This is a lesson on the DinB-like domain-containing protein from Sphaerobacter.

Target: MPISTDERLAILQDIQREWLALTRAVRDLSDDDLEQGQLANGWTIKVTMGHVTAWERKLIDEIRHLERGEVFNWPHMDVFNPEQAALDASRPAAEIREDFWRTHNELIQLLETTPILSRELVASDTYTHYPDHTAQVMEWRKQIGRG

Starting design, a nanobody numbered sequentially along its chain: QVQLVESGGGLVQPGGSLRLSCAASGSIFSVISAGWYRQAPGKQRELVAHITSSGITEYADSVKGRFTISRDNAKNTVYLQMNSLKPEDTAVYYCNELFFVDYYSDDFDSDNILSWGQGTQVTVSS

Everything said here about structure and binding was predicted by computer; none of it was measured.

## Ile32Leu/Ile113Val

Is binding to the target preserved in the Ile32Leu/Ile113Val variant?

Result: Preserved and improved, by prediction. Both substitutions are carried forward, and this variant becomes the incumbent.

Residue 32 lies in CDR1. As isoleucine it touches the target's Gln16, Ile108 and Glu112; as leucine it keeps the last two. Residue 113, in CDR3, trades contact with target Gln16 and Leu20 for Gln13, Gln16 and Arg17. Both positions stay nonpolar, which probably suits this mixed surface, but the pair was tested together and the credit can't be divided.

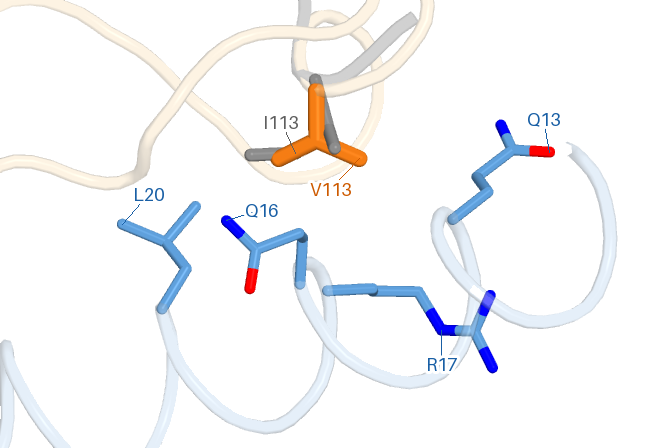
Ile113Val in close-up, with the old side chain in gray, the new one in orange and target residues Gln13, Gln16, Arg17 and Leu20 in blue. Each close-up shows one of several predicted models, with close polar atoms joined by dashes; a bond that most other predictions lack is treated as absent in the text.

## Phe99Met/Ser105Thr

Gain, loss or no change from Phe99Met/Ser105Thr?

Result: Loss, and a large one, in the prediction. The incumbent stays.

Both residues are in CDR3, and both reach the target through their backbones: Phe99 hydrogen-bonds to Gln16, Ser105 to Arg27. The variant's placement on the target can't be modelled reliably, so its new contacts are unknown. Since neither recorded bond is made by a side chain, the contacts don't explain why changing side chains should cost so much.

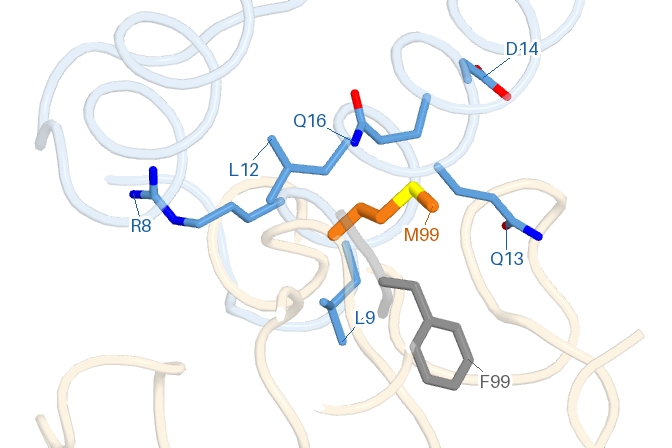
Phe99Met laid onto the earlier design's pose, with target residues Arg8, Leu9, Leu12, Gln13, Asp14 and Gln16.

## Tyr103Arg/Asn112Thr

How is the thermodynamic favourability of binding affected by Tyr103Arg/Asn112Thr?

Result: It goes down, by a large predicted margin. The incumbent stays.

In the incumbent, CDR3's Tyr103 nestles among target residues Thr23, Val26, Arg27, Arg97, Phe100 and Trp101. Arg103 keeps only Trp101 and Arg27, the latter through a backbone hydrogen bond. Residue 112, also in CDR3, has no steady target contact before or after. A likely reason is that an aromatic ring gives way to a positive charge close to two target arginines.

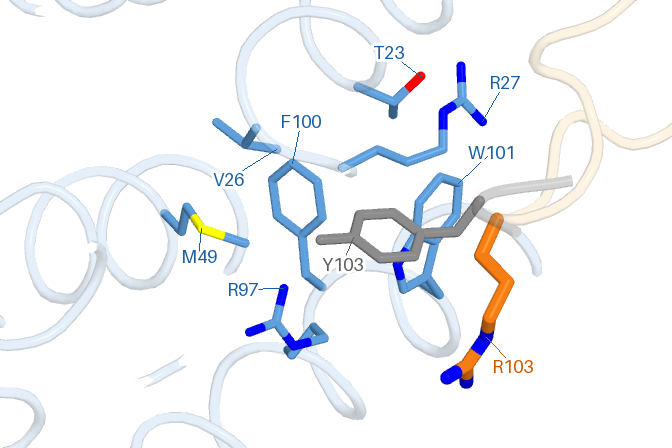
Tyr103Arg in close-up, with target residues Thr23, Val26, Arg27, Met49, Arg97, Phe100 and Trp101.

## Tyr103Arg

Does Tyr103Arg, now on its own, improve, impair or maintain binding?

Result: Likely impairs, again with a large predicted loss. The incumbent stays.

With Asn112 left alone, the arginine by itself is enough to spoil the prediction. This time the model finds no dependable placement, so there are no new contacts to compare with the tyrosine's six neighbours. The same inference holds: this corner of the target, already rich in arginine, probably has little use for another positive charge.

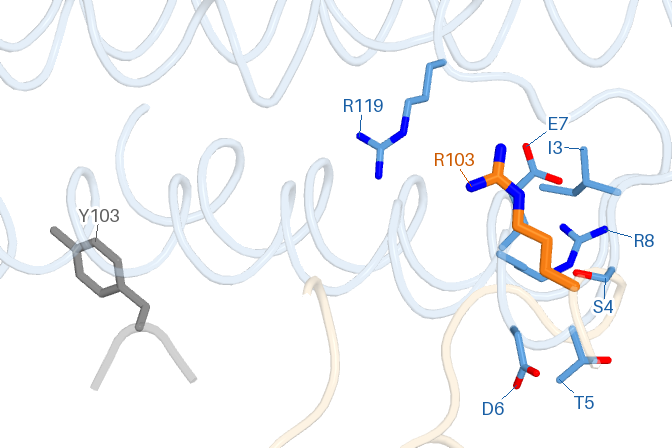
Tyr103Arg laid onto the earlier design's pose, with target residues Ile3, Ser4, Thr5, Asp6, Glu7, Arg8 and Arg119.

## Phe29Ser

Is binding to the target preserved in the Phe29Ser variant?

Result: Preserved and improved, the model predicts. Serine 29 is carried forward in the new incumbent.

Here is a puzzle for the room. Residue 29, in CDR1, has no steady contact with the target either as phenylalanine or as serine. The one recorded change is elsewhere: the binder's Val113 now also touches target Leu20. That is a modest clue, and the contacts don't really account for the gain.

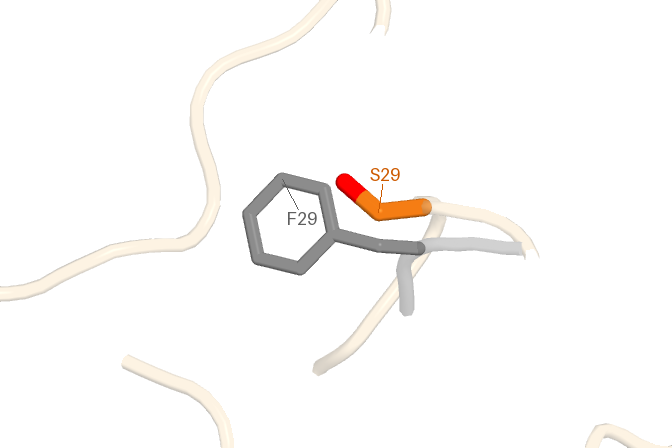
Phe29Ser in close-up, with no target residue near enough to be drawn.

## Leu98Gln/Tyr103Trp

Gain, loss or no change from Leu98Gln/Tyr103Trp?

Result: Loss, predicted to be large. The incumbent stays.

CDR3's Leu98 sits against target Leu9 and Leu12. Gln98 keeps Leu12 and hydrogen-bonds to the backbone of Leu9. Trp103 meets Thr23, Val26, Arg27 and Phe100, but gives up Arg97 and Trp101. Elsewhere, the binder's Phe100 loses Ile108, and Val113 loses Arg17 and Leu20. A polar side chain facing two leucines may be part of the trouble, though the pair can't be untangled.

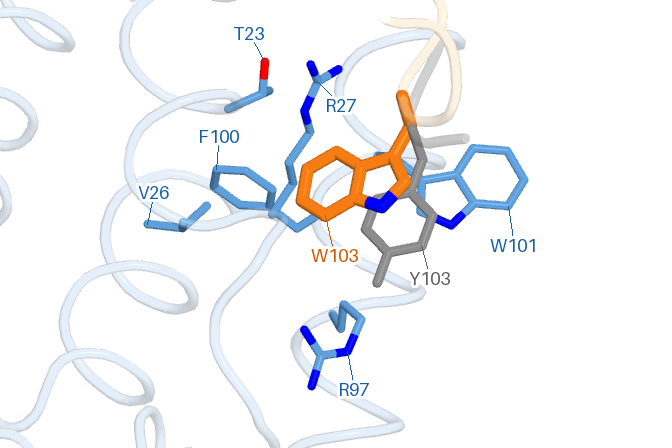
Tyr103Trp in close-up, with target residues Thr23, Val26, Arg27, Arg97, Phe100 and Trp101.

## Ser33His/Tyr103Val

How is the thermodynamic favourability of binding affected by Ser33His/Tyr103Val?

Result: It goes down, far down, in the prediction. The incumbent stays.

Ser33, in CDR1, only grazes target Leu9 and Glu112. Tyr103 does more, lying against Arg27, Arg97 and Trp101. No trustworthy pose emerges for the variant, so what replaces these contacts is unknown. Valine is smaller than tyrosine and has no aromatic ring to offer Trp101, a plausible cost, but histidine 33 may share the blame.

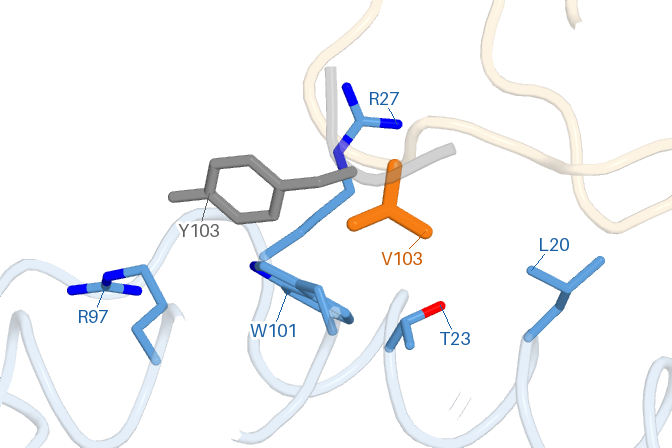
Tyr103Val in close-up, with target residues Leu20, Thr23, Arg27, Arg97 and Trp101.

## Leu32Asn/Val101Tyr

Does Leu32Asn/Val101Tyr improve, impair or maintain binding?

Result: Likely impairs, with a large predicted loss. The incumbent stays.

Leu32 touches target Ile108 and Glu112. Val101, in CDR3, fits against Gln16, Trp19, Leu20 and Thr23. The variant has no reliable modelled placement. Perhaps tyrosine is too bulky for valine's place, or asparagine too polar beside Ile108; with both changed at once, neither can be singled out.

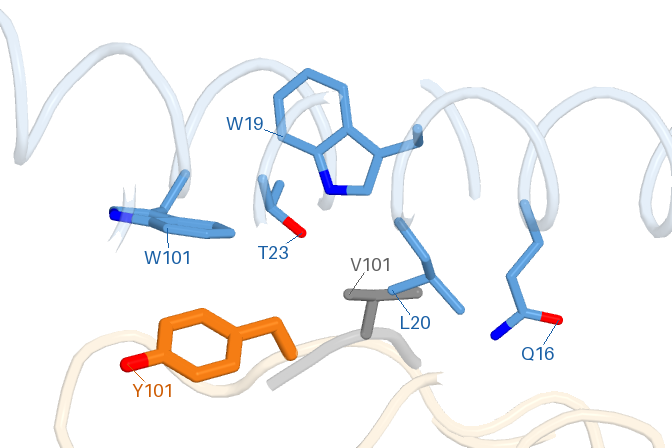
Val101Tyr in close-up, with target residues Gln16, Trp19, Leu20, Thr23 and Trp101.

## Tyr103Asp/Asp111Thr

Is binding to the target preserved in the Tyr103Asp/Asp111Thr variant?

Result: No, it's predicted to be greatly reduced. The incumbent stays.

Tyr103 borders target Arg27, Arg97 and Trp101, while CDR3's Asp111 lies against Arg17. A negative charge at 103 might look welcome beside two arginines, yet the prediction is poor and the pose uncertain. One inference is that charge doesn't make up for the lost aromatic ring. Removing the acid near Arg17 could also contribute.

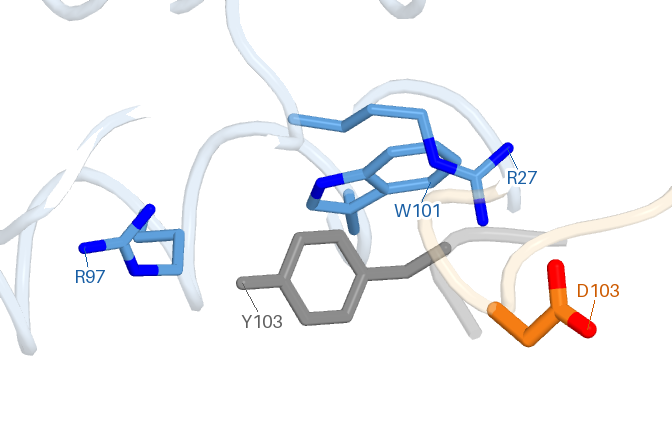
Tyr103Asp laid onto the earlier design's pose, with target residues Arg27, Arg97 and Trp101.

## Tyr103Phe/Leu114Ile

Gain, loss or no change from Tyr103Phe/Leu114Ile?

Result: Loss, and a large one, by prediction. The incumbent stays.

Now the ring is kept and only tyrosine's hydroxyl goes. Phe103 even touches more of the target: Thr23, Val26 and Phe100 join Arg27, Arg97 and Trp101. Ile114, in CDR3, keeps leucine's contacts with Leu9 and Gln13. The binder's Phe100 does lose Ile108, but that seems little for so large a drop. The contacts leave this result mostly unexplained.

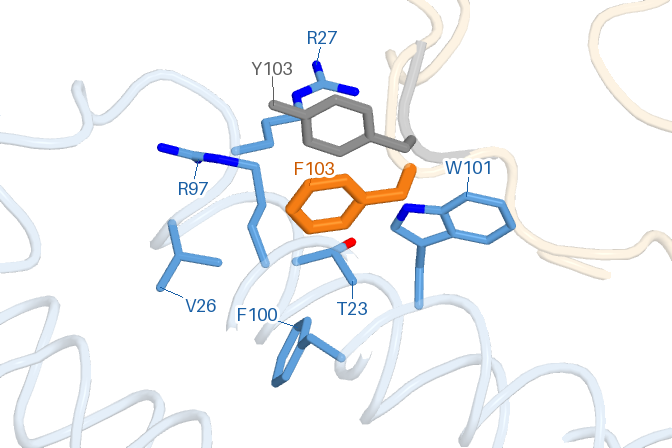
Tyr103Phe in close-up, with target residues Thr23, Val26, Arg27, Arg97, Phe100 and Trp101.

## Thr52Pro

How is the thermodynamic favourability of binding affected by Thr52Pro?

Result: It goes down, with a large predicted loss. The incumbent stays.

Thr52, in CDR2, rests against target Glu112. The variant's pose is too uncertain to show what proline does there. Proline is more rigid than threonine, so it may disturb the shape of the loop; that is an inference, not something the contacts show. As a lone substitution, it does carry the whole predicted loss.

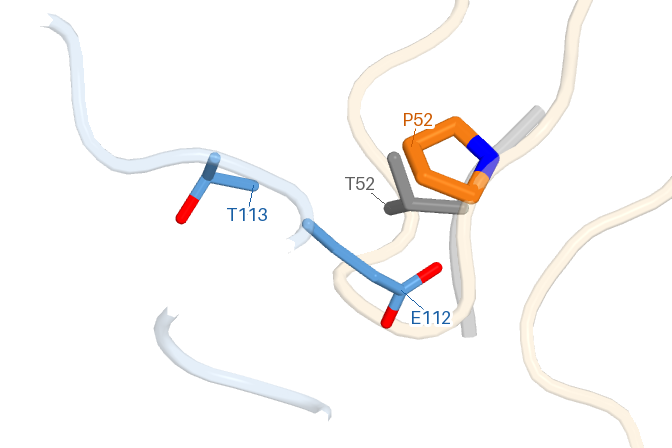
Thr52Pro laid onto the earlier design's pose, with target residues Glu112 and Thr113.

## Thr52Phe/Phe100Leu

Does Thr52Phe/Phe100Leu improve, impair or maintain binding?

Result: Likely impairs, and by a wide predicted margin. The incumbent stays.

Phe52 still touches target Glu112. In CDR3, Leu100 keeps Asn105 and Ile108 but drops Gln109. Further off, the binder's Phe108 loses Leu20, and Val113 loses both Arg17 and Leu20. Leucine is smaller than phenylalanine and lacks its ring, which may loosen this patch, though the bulk added at 52 is an equally open suspect.

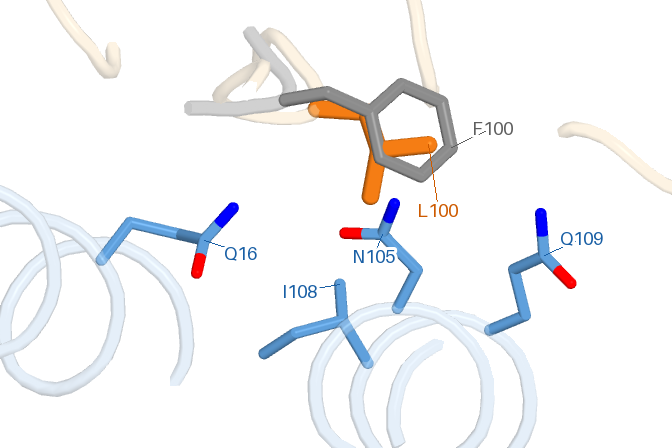
Phe100Leu in close-up, with target residues Gln16, Asn105, Ile108 and Gln109.

## Ile56Ser/Phe108Ile

Is binding to the target preserved in the Ile56Ser/Phe108Ile variant?

Result: Preserved and improved, according to the prediction. Both substitutions are carried forward in the new incumbent.

Ile56, in CDR2, merely brushes target Thr113, and Ser56 has no steady contact, so little is given up. In CDR3, Ile108 does what Phe108 did: it touches Leu20 and hydrogen-bonds to Arg24 through its backbone. The binder's Ser105 adds a backbone hydrogen bond to Arg24, which may help. Which substitution matters more is unknown.

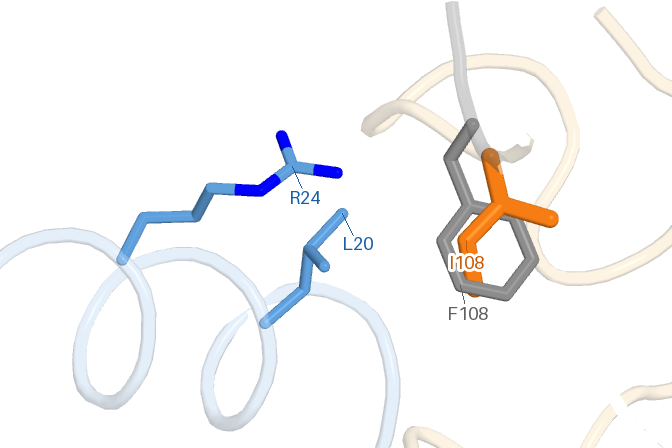
Phe108Ile in close-up, with target residues Leu20 and Arg24.

## Leu98Ile/Tyr103Phe

Gain, loss or no change from Leu98Ile/Tyr103Phe?

Result: Loss, predicted to be large. The incumbent stays.

In this incumbent, Tyr103's side chain hydrogen-bonds to the backbone of target Arg27, and it also lies against Arg27 and Trp101. Leu98 still covers Leu9 and Leu12. The variant has no dependable pose. Phenylalanine has no hydroxyl and can't make that hydrogen bond, a likely part of the cost; the share due to isoleucine 98 is unknown.

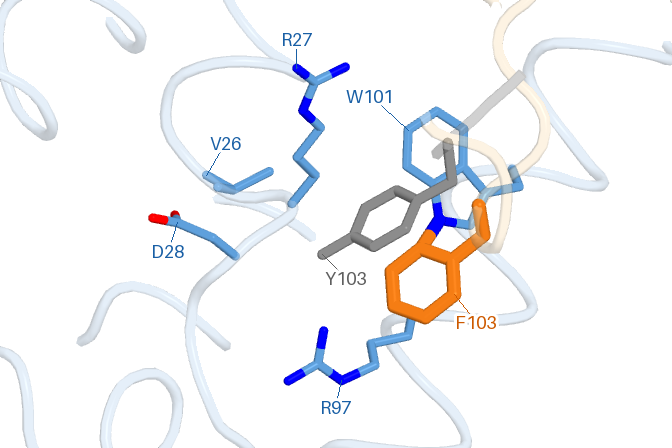
Tyr103Phe in close-up, with target residues Val26, Arg27, Asp28, Arg97 and Trp101.

## Val101Glu

How is the thermodynamic favourability of binding affected by Val101Glu?

Result: It goes down, by a large predicted margin. The incumbent stays.

Yet look at what glutamate gains: hydrogen bonds to target Trp19, Thr23 and Trp101, a salt bridge with Arg27, and a backbone hydrogen bond to Asn105. Meanwhile the binder's Asp106 loses its salt bridge with Arg27, and Ser105 its bond to Arg24. A longer list of contacts isn't a better interface. Placing a charge where valine met Trp19 and Leu20 probably costs more than it returns.

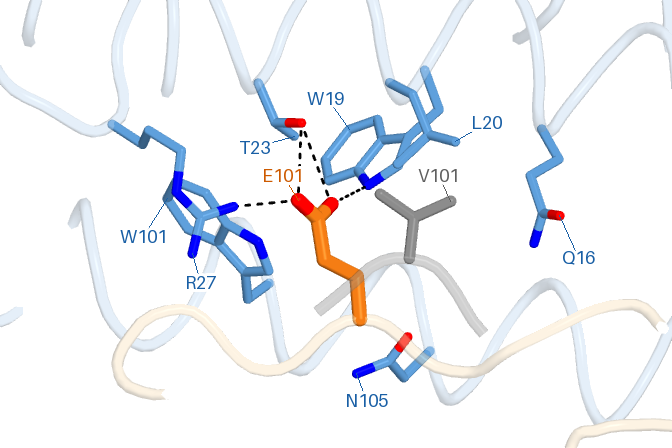
Val101Glu in close-up, with target residues Gln16, Trp19, Leu20, Thr23, Arg27, Trp101 and Asn105.

## Phe100Thr/Ser110Trp

Does Phe100Thr/Ser110Trp improve, impair or maintain binding?

Result: Likely impairs, with a large predicted loss. The incumbent stays.

Phe100 touches target Ile108 and Gln109; Thr100 reaches only Asn105. Ser110, in CDR3, gives up its contact and backbone hydrogen bond with Arg17, and Trp110 lies instead against Leu20, Thr23, Arg24 and Arg27. The binder's Tyr37 also loses its hydrogen bond to Asp6. Swapping a large aromatic for small, polar threonine is a plausible cause, but tryptophan's bulk may matter as much.

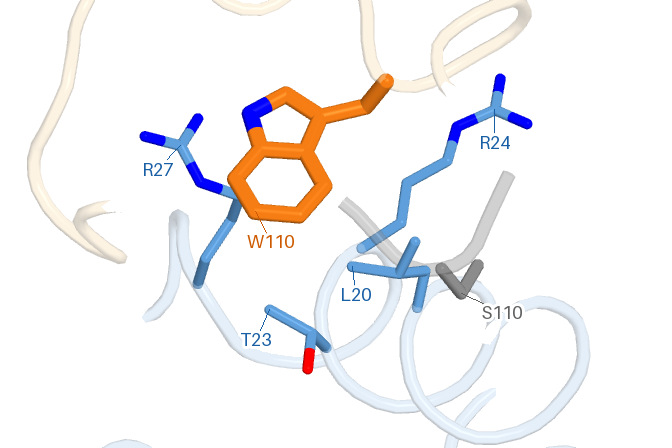
Ser110Trp, with the old binder laid onto the new pose and target residues Leu20, Thr23, Arg24 and Arg27.

## Leu98Val

Is binding to the target preserved in the Leu98Val variant?

Result: No, it's predicted to be much reduced. The incumbent stays.

This is a small change, made alone: valine is nonpolar like leucine, only shorter. Leu98 lies against target Leu9 and Leu12, and the variant has no reliable pose to set beside that. The likely inference is that valine is too small to fill leucine's place.

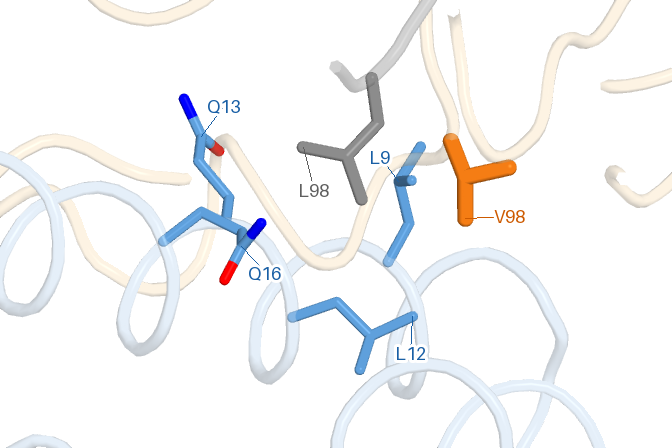
Leu98Val laid onto the earlier design's pose, with target residues Leu9, Leu12, Gln13 and Gln16.

## Asn96Asp

Gain, loss or no change from Asn96Asp?

Result: Loss, again a large one in the prediction. The incumbent stays.

Asn96, in CDR3, hardly meets the target, just grazing Leu9. Asp96 gains a hydrogen bond to Gln13, while the binder's Ser105 loses its backbone hydrogen bond to Arg24. The added negative charge may be unwelcome here, but the contacts alone don't explain so large a drop.

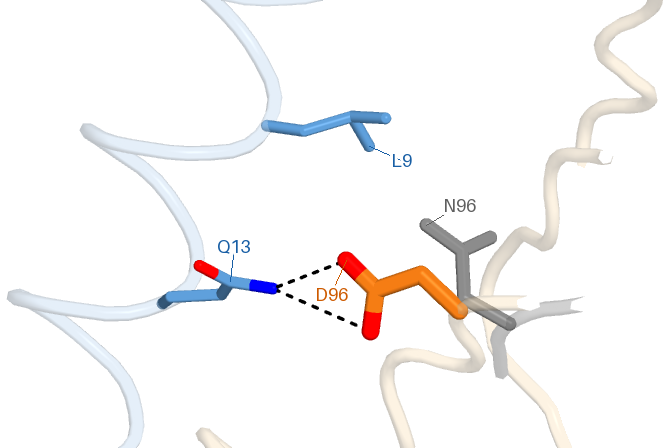
Asn96Asp in close-up, with target residues Leu9 and Gln13.

## The best design

The overall best is the incumbent holding Phe29Ser, Ile32Leu, Ile56Ser, Phe108Ile and Ile113Val, predicted to bind far better than the starting design.

Final design: QVQLVESGGGLVQPGGSLRLSCAASGSISSVLSAGWYRQAPGKQRELVAHITSSGSTEYADSVKGRFTISRDNAKNTVYLQMNSLKPEDTAVYYCNELFFVDYYSDDIDSDNVLSWGQGTQVTVSS

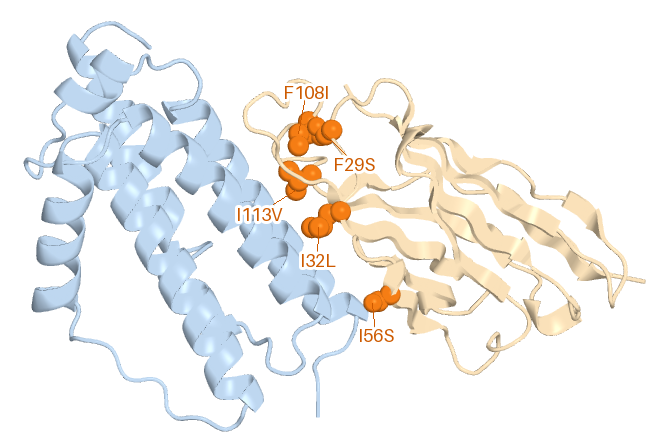
The whole final complex, with the target in pale blue, the binder in pale orange and the side chains that differ from the start as orange spheres.

## What this target wants from a binder

The predictions favor a nonpolar CDR3 core. Keep leucine at 98, against target Leu9 and Leu12: valine alone fails, and isoleucine and glutamine fail in pairs. Keep a small nonpolar residue at 101, by Trp19 and Leu20; glutamate alone is costly, and tyrosine fares badly in a pair. Phenylalanine at 100 looks worth keeping, though its replacements were only tested in company.

Tyrosine at 103 is favored beside Arg27 and Trp101. Arginine alone is heavily penalized, and every other replacement tried there lost as part of a pair.

Around this core, the favored design has leucine at 32, isoleucine at 108 and valine at 113, all nonpolar. Serine at 29 helps by itself; serine at 56 comes with a gain it shares with Ile108. At the polar edge, Glu58 hydrogen-bonds to target Thr5, Ser53 to Gln109 and Glu112, and Asp106 forms a salt bridge with Arg27. These three were never varied, so keeping them is a cautious choice rather than a tested one.

Avoid proline at 52 and aspartate at 96. Above all, don't judge a substitution by the contacts it adds: several variants gained them and were still predicted to bind far worse.